# A nanobody against ribosomal protein uL18

The target was large ribosomal subunit protein uL18 from the Patescibacteria group.

Target sequence: MNNTLLEKKLARVKRVRANMVGSAQKPRLTVYRSNKYMYVQAIDDQAQKTVAAANTCQAKKAQTKTEQATVAAQAVASQLKSKKITALIFDRGSYKYHGRVKAVAEALRAEGLHV

Starting nanobody, numbered sequentially along the chain: EVQLVESGGGLVQAGGSLRLSCVASGITISNLLLAWYRQPPGNERDWVATIHREFTFYADSVKGRFTVSRDNAKNTLYLQMNSLEPEDTATYYCWDHRNGIWGQGTLVTVSS

Structure prediction before any mutation:
């Protein structure tokens, strides 16, 4: 009997259970980064509802993309504070933890969120 | 004492416009993070728009229709609401992130 079929089934079940699932009290914070903008979103996956969101607006002057990411993260933190949410699941997706992605996480921590 | 006082709400027909004001006292609003929220009847208070320095952020449901701004000389936050829809009916509140303070709210009713 082929043990490989059982192993594949067990591996698939394990991968499904490893999915990040945000809730109302601990939303999943996601980021999307384009060449020009960054979108930051906190999601309650259980209710299929966005709890907080912001994207970077077009900066006119010497503001860096890292500063823009920080300001967007502060706007999201403000929305979370208004709802008394203090903890997040950080979901960086396939992005590396540096640059704008790191700036988002650090700005949220500086606002007192457990990230 | 820090206070935020909203005004400008009222009854308007669908497709109409209103401008809400939030006058601050006890603080200077320049460069602060300030926001508009709304509470539809029987529902939770929902985020609408944020202004922080020269940056503005909007909920998807209002993007392109609403504009947040401030007048530092008048110490006042504004929300310009265009193309109003019945689902925009709510009590609108301004909120100061730094102090965690809400205003008392102004009711907007959009009739179909």
């Amino acid at each position: 009997m082929n043990n490989t079929l059982l192993e594949k089934k067990l591996a698939r079940v394990k991968r499904v259970r490893a999915n990040m699932v945000g809730s109302a009290q601990k939303p999943r914070l996601t980021v999307y980064r384009s060449n020009k903008y960054m979108y930051v979103q906190a999601i309650d996956d259980q209710a299929q509802k966005t709890v907080a969101a912001a994207n970077t607006c077009q900066a006119k002057k010497a503001q860096t993309k890292t500063e823009q990411a920080t300001v967007a993260a502060q706007a999201v933190a403000s929305q979370l504070k208004s709802k008394k949410i203090t903890a997040l699941i950080f979901d960086r997706g396939s992005y590396k933890y540096h640059g704008r992605v790191k700036a988002v996480a650090e700005a949220l921590r500086a606002e007192g969120l457990h990230v | 004492e820090v206070q935020l006082v909203e005004s400008g709400g009222g009854l308007v027909q669908a497709g109409g416009s209103l401008r809400l004001s939030c006058v601050a006292s006890g603080i200077t609003i320049s460069n602060l993070l300030l926001a508009w929220y709304r509470q539809p009847p029987g529902n939770e208070r929902d985020w609408v728009a944020t202004i922080h320095r020269e940056f503005t952020f909007y909920a998807d449901s209002v993007k392109g229709r609403f504009t947040v701004s401030r007048d530092n000389a008048k110490n006042t936050l504004y929300l310009q609401m265009n193309s109003l829809e019945p689902e925009d009916t709510a009590t609108y509140y301004c909120w100061d992130h730094r102090n965690g303070i809400w205003g008392q709210g102004t009711l907007v009713t959009v009739s179909s």

All complexes described here were modelled, and all binding outcomes were computed from those models rather than measured.

## CDR2 and the residues around it

The variant E54R/W95E was predicted to weaken binding relative to the starting nanobody, which remained the baseline. In CDR2, E54 had hydrogen-bonded to target Q63, while W95 in CDR3 had lain against target K81 and S82. The replacements reversed one charge and exchanged a broad ring for an acid. The variant could not be placed reliably on the target, and either change may have been responsible.

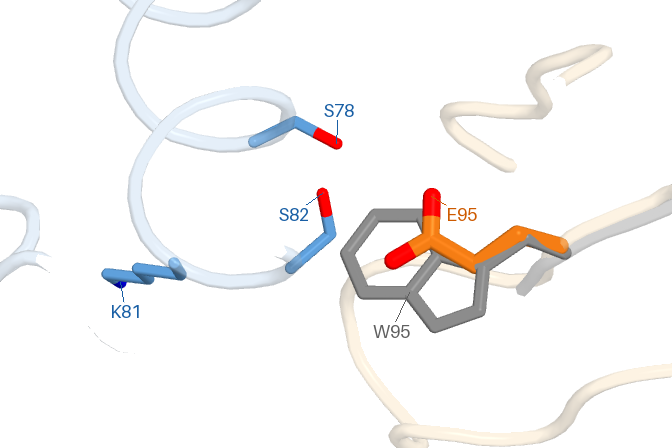
W95E beside target S78, K81 and S82, with the old side chain in gray, the new one in orange and target residues in blue. Here and below, any dashes link polar atoms that lie close in one sampled model; the text counts only contacts that most of the models share.

H52K, in CDR2, was predicted to strengthen binding greatly and became the baseline. The histidine had rested against V71 and Q74 on a target helix and hydrogen-bonded to Q74. Lysine kept the V71 contact and the hydrogen bond. Its flexible chain may reach Q74 more comfortably than a rigid ring, although the contacts alone did not explain so large a gain.

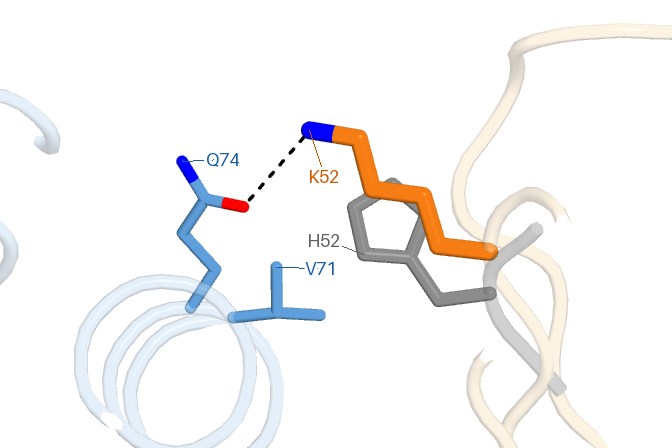
H52K with target V71 and Q74.

With L33Y/F55L, computed binding went down sharply, and the pair was dropped. L33 in CDR1 had sat against target Q74 and S78, and F55 in CDR2 against target Q63, Q68 and V71. One side chain grew while the other lost its ring. With no dependable model of the complex, the two effects could not be separated.

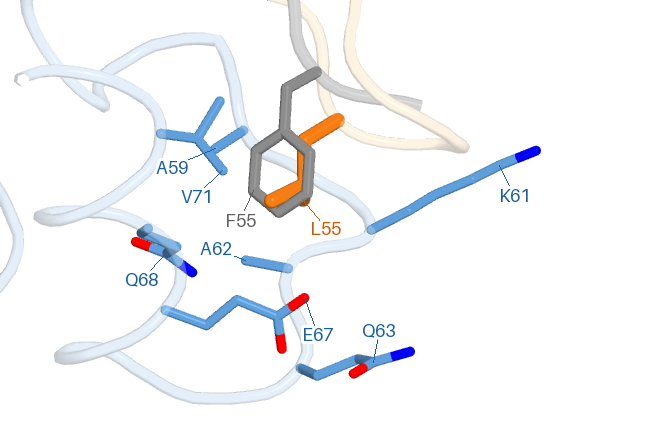
F55L among target residues including Q63, E67, Q68 and V71.

H97N, in CDR3, left predicted binding essentially unchanged and was not adopted. Asparagine preserved the histidine's hydrogen bonds to target S78 and E111, its backbone hydrogen bond to target K81 and its packing with S78. Only the packing against K81 disappeared, suggesting that the polar bonds mattered more here than the ring.

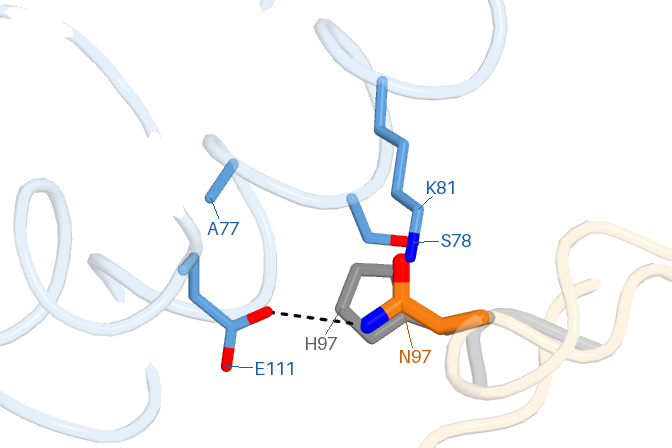
H97N with target A77, S78, K81 and E111.

## CDR2 against the target's helix, loop and strand

K52N/E54V was strongly disfavored by the calculation, so the H52K baseline stood. K52 had contacted target V71 and hydrogen-bonded to Q74, while E54 had both touched and hydrogen-bonded to Q63 in a target loop. Asparagine has less reach than lysine, and a valine side chain cannot form hydrogen bonds. Both links may have suffered, but the variant's placement was too uncertain to tell.

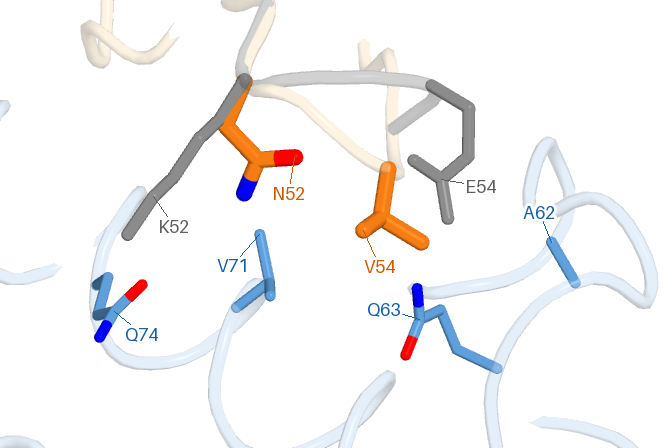
K52N/E54V laid onto the earlier design's pose, near target Q63, V71 and Q74.

Predicted binding was greatly reduced for F55Y/G100N, which was set aside. The first replacement added a hydroxyl to the ring lying against target Q63, Q68 and V71. The second added a side chain in CDR3, where glycine had only grazed target K81. Crowding or a changed loop shape were possible causes, but no trustworthy complex emerged to distinguish them.

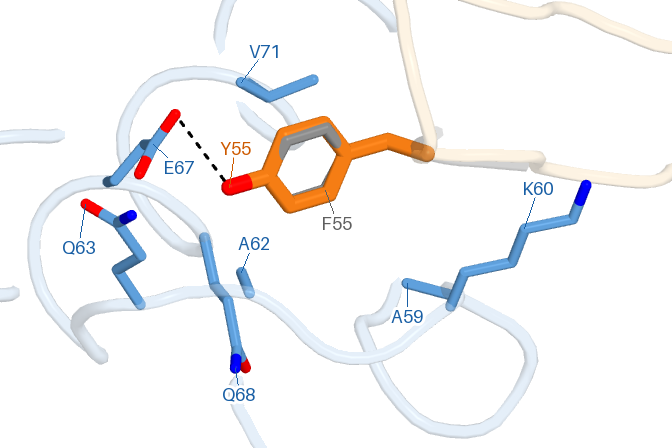
F55Y among target residues including Q63, E67, Q68 and V71.

F57L/G100S was predicted to impair binding severely and was not kept. F57 in CDR2 had bridged A54 and N55 on a target strand and V71, A72 and A75 on the helix, whereas leucine packed only against V71. S100, like the glycine, hardly met target K81. Binder T50 gained contact with target A75, but K52 lost its packing with target V71 and E54 its hydrogen bond to target Q63. This suggested a shift across CDR2, though neither replacement was isolated here.

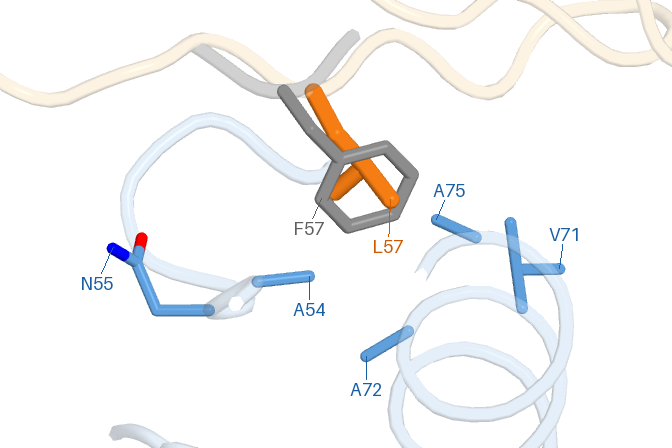
F57L with target A54, N55, V71, A72 and A75.

Computed binding fell steeply with T50Y/Y58R, both in CDR2, and the baseline stayed in place. T50 had only skimmed target A75, and Y58 had leaned on Q58 in the target loop. Tyrosine may have been too large for position 50, or arginine a poor substitute for the ring at 58. The model gave no reliable arrangement from which to judge.

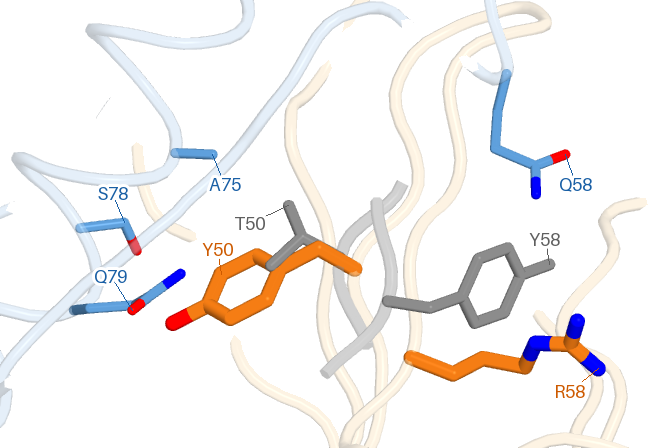
T50Y/Y58R with target Q58, A75, S78 and Q79.

E54K on its own was predicted to weaken binding greatly and was discarded. The glutamate had packed against target Q63 and hydrogen-bonded to it, but lysine made only glancing contact. A positive charge may also be unwelcome near target K60. The arginine and valine tried here in pairs were likewise consistent with a preference for a side chain that accepts hydrogen bonds.

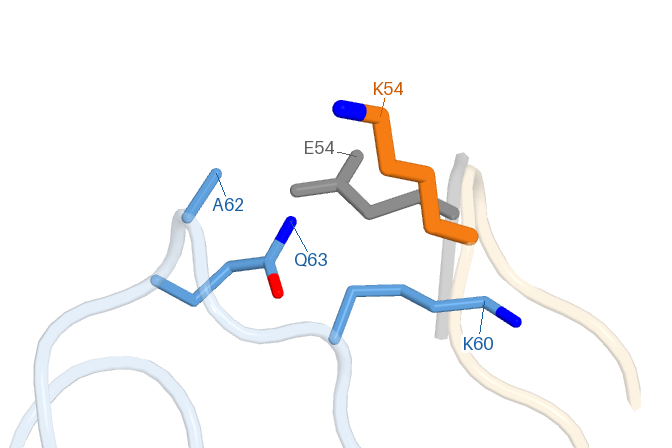
E54K with target K60, A62 and Q63.

The calculation strongly disfavored F55W/F57G, and neither replacement was retained. Tryptophan enlarged the ring that had met target Q63, Q68 and V71, while glycine removed the one spanning the target's strand and helix. No credible complex was obtained. Extra bulk at one position evidently did not compensate for its removal at the other.

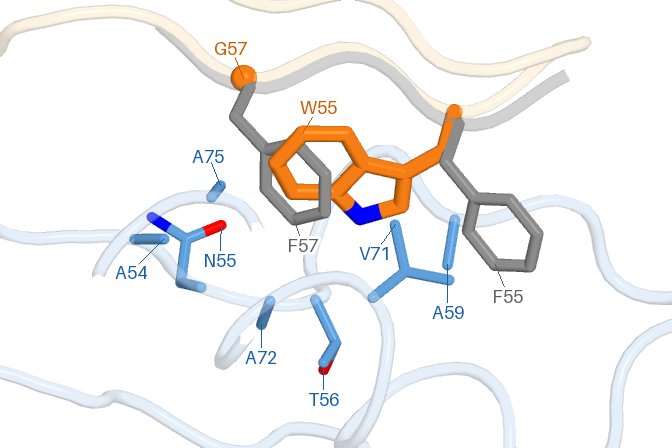
F55W/F57G among target residues including A54, N55, V71, A72 and A75.

For F57E, predicted binding was much reduced, leaving the baseline as it was. The phenylalanine had covered a largely nonpolar target patch formed by A54, N55, V71, A72 and A75. Burying a carboxylate there would probably be costly, since alanine and valine side chains cannot replace the water it gives up. The variant's own contacts could not be established.

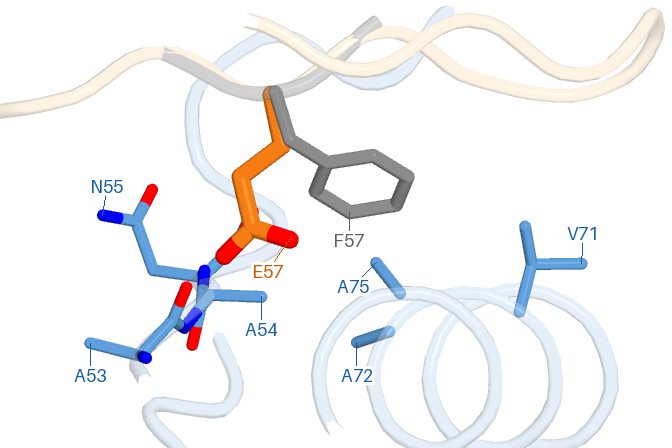
F57E laid onto the earlier design's pose, near target A54, N55, V71, A72 and A75.

## CDR1 and CDR3 along the helix

L33F was predicted to impair binding greatly and was not carried forward. Phenylalanine kept the leucine's contacts with target Q74 and S78 and added one with A75, so lost contacts did not explain the result. The larger, stiffer side chain may have fitted awkwardly against the helix. Touching more of the target was not in itself an advantage.

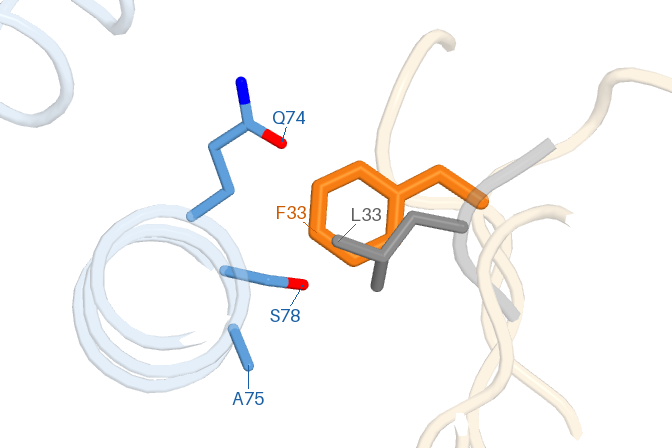
L33F with target Q74, A75 and S78.

R98K/G100A, both in CDR3, was predicted to improve binding and joined H52K in the baseline. R98 and G100 had each only brushed target K81. A100 remained just as peripheral, but K98 formed a backbone hydrogen bond to K81. A backbone bond does not require lysine specifically, so the pair may have helped by settling the loop into a better shape. Neither replacement could be credited alone.

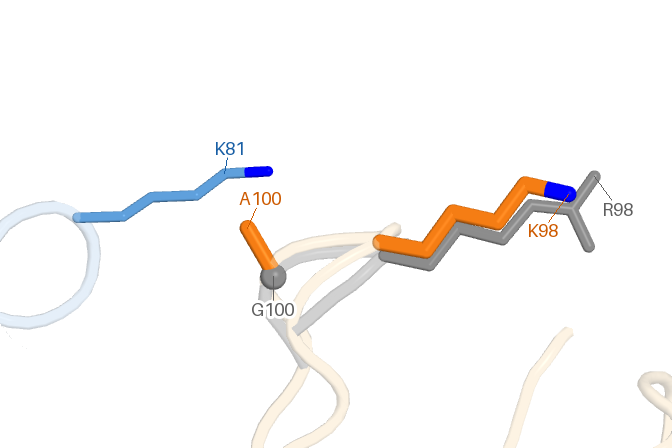
R98K/G100A with target K81.

## The packing residues of CDR2

With F57L alone, computed binding went down relative to the new baseline, and F57 was kept. Leucine made only faint contact with target N55, V71 and A75, in place of the ring's broad packing across strand and helix. As in the earlier pair, binder T50 moved against target A75 and K52 lost its packing with target V71. Being nonpolar was apparently not enough, and the site seemed to need the ring's size and shape.

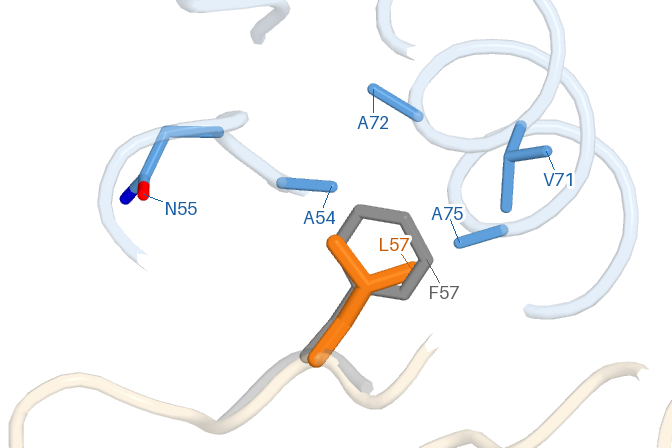
F57L with target A54, N55, V71, A72 and A75.

T50N was strongly disfavored by the calculation and was dropped. The threonine's slight contact with target A75 did not account for such a loss, and the variant could not be positioned with confidence. Together with the pair containing T50Y, this hinted that the position has little room, or that threonine supports the shape of CDR2.

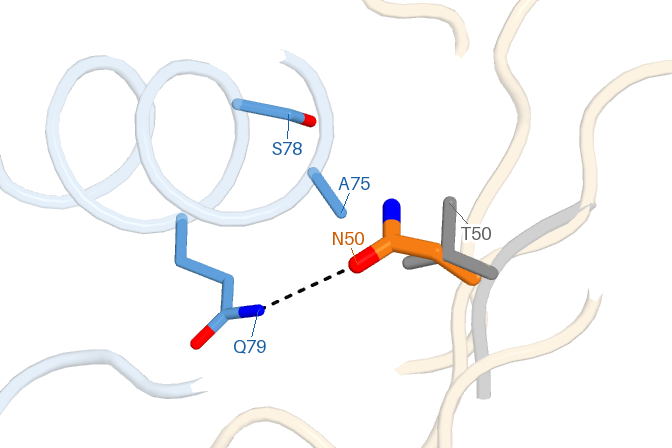
T50N with target A75, S78 and Q79.

F55L by itself was predicted to weaken binding, so the phenylalanine stayed. In this baseline the ring lay against target Q63, E67, Q68 and V71. Leucine gave up E67, picked up A59 and kept the others. Nearby, binder R53 lost its salt bridge to target E67, and binder E54 lost both its hydrogen bond and its packing with target Q63. The ring therefore seemed to help hold its polar neighbors in place.

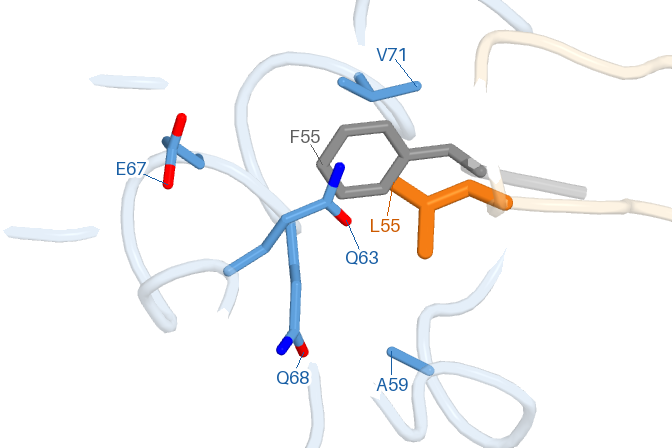
F55L with target A59, Q63, E67, Q68 and V71.

## CDR1 and the flank of CDR2

Predicted binding was sharply reduced with L33Y/Y58L, and the baseline was retained. The pair put a ring where L33 had met target Q74 and S78 and removed the one that had lain against target Q58. No reliable complex resulted. Crowding at position 33 would agree with L33F, but the change at 58 may also have contributed.

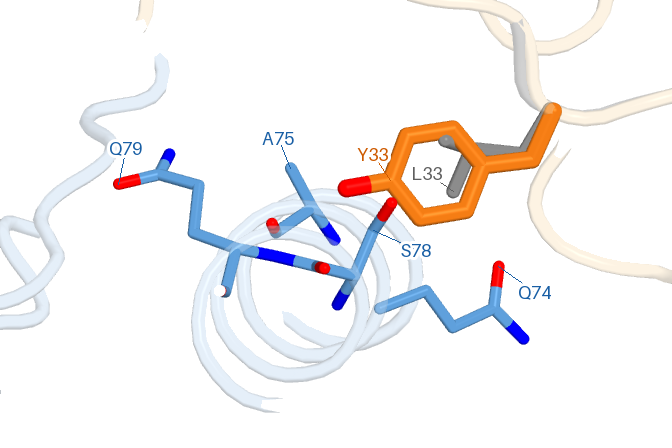
L33Y laid onto the earlier design's pose, near target Q74, A75, S78 and Q79.

Computed binding went down steeply with L33E, which was not adopted. Glutamate is close to leucine in size, but it brought a charge to a spot that had packed against target Q74 and S78. The variant's placement was uncertain. Taken with the aromatic replacements, the result suggested that this position needs both moderate size and nonpolar character.

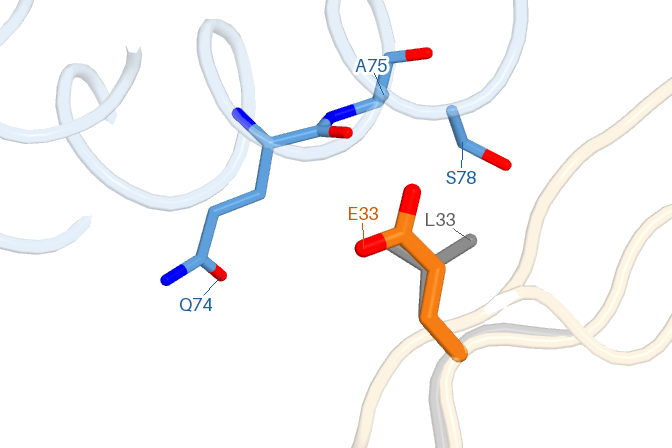
L33E laid onto the earlier design's pose, near target Q74, A75 and S78.

## The interface as a whole

The best design was H52K/R98K/G100A. It was predicted to bind far more strongly than the starting nanobody, with a confidently modelled interface.

Its sequence: EVQLVESGGGLVQAGGSLRLSCVASGITISNLLLAWYRQPPGNERDWVATIKREFTFYADSVKGRFTVSRDNAKNTLYLQMNSLEPEDTATYYCWDHKNAIWGQGTLVTVSS

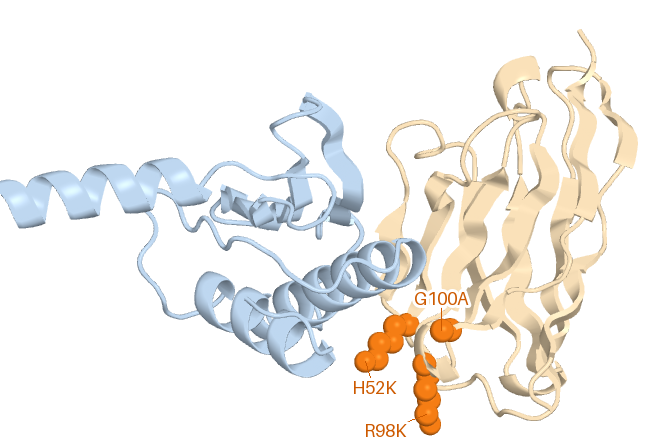
The whole final complex, with the target in pale blue, the binder in pale orange and the side chains that differ from the start as orange spheres.

The predictions favored a binder that follows the target helix from E67 to S82 and reaches the neighboring strand and loop. In CDR2, they favored phenylalanine at 57 over the patch around target V71, A72 and A75, and at 55 between target Q63 and the helix. Around those rings, lysine was preferred to histidine at 52, facing target Q74, and glutamate was preferred at 54, facing target Q63. Compact side chains suited the helix face, with leucine at 33 and threonine at 50.

In CDR3, histidine or asparagine at 97 supplied hydrogen bonds to target S78 and E111, and K98 with A100 was favored as a pair beside target K81. Binder R53 formed a salt bridge with target E67, and framework residues Y37, W47 and W102 covered target Q79 and S82, but these were never varied. Binder Y58 and W95 also packed against the target and were changed only in pairs, so their individual importance remained open.

The calculations argued against shrinking either CDR2 phenylalanine, placing an acid at 33 or 57, putting a ring at 33, introducing a positive charge at 54, or replacing the threonine at 50 with a larger residue.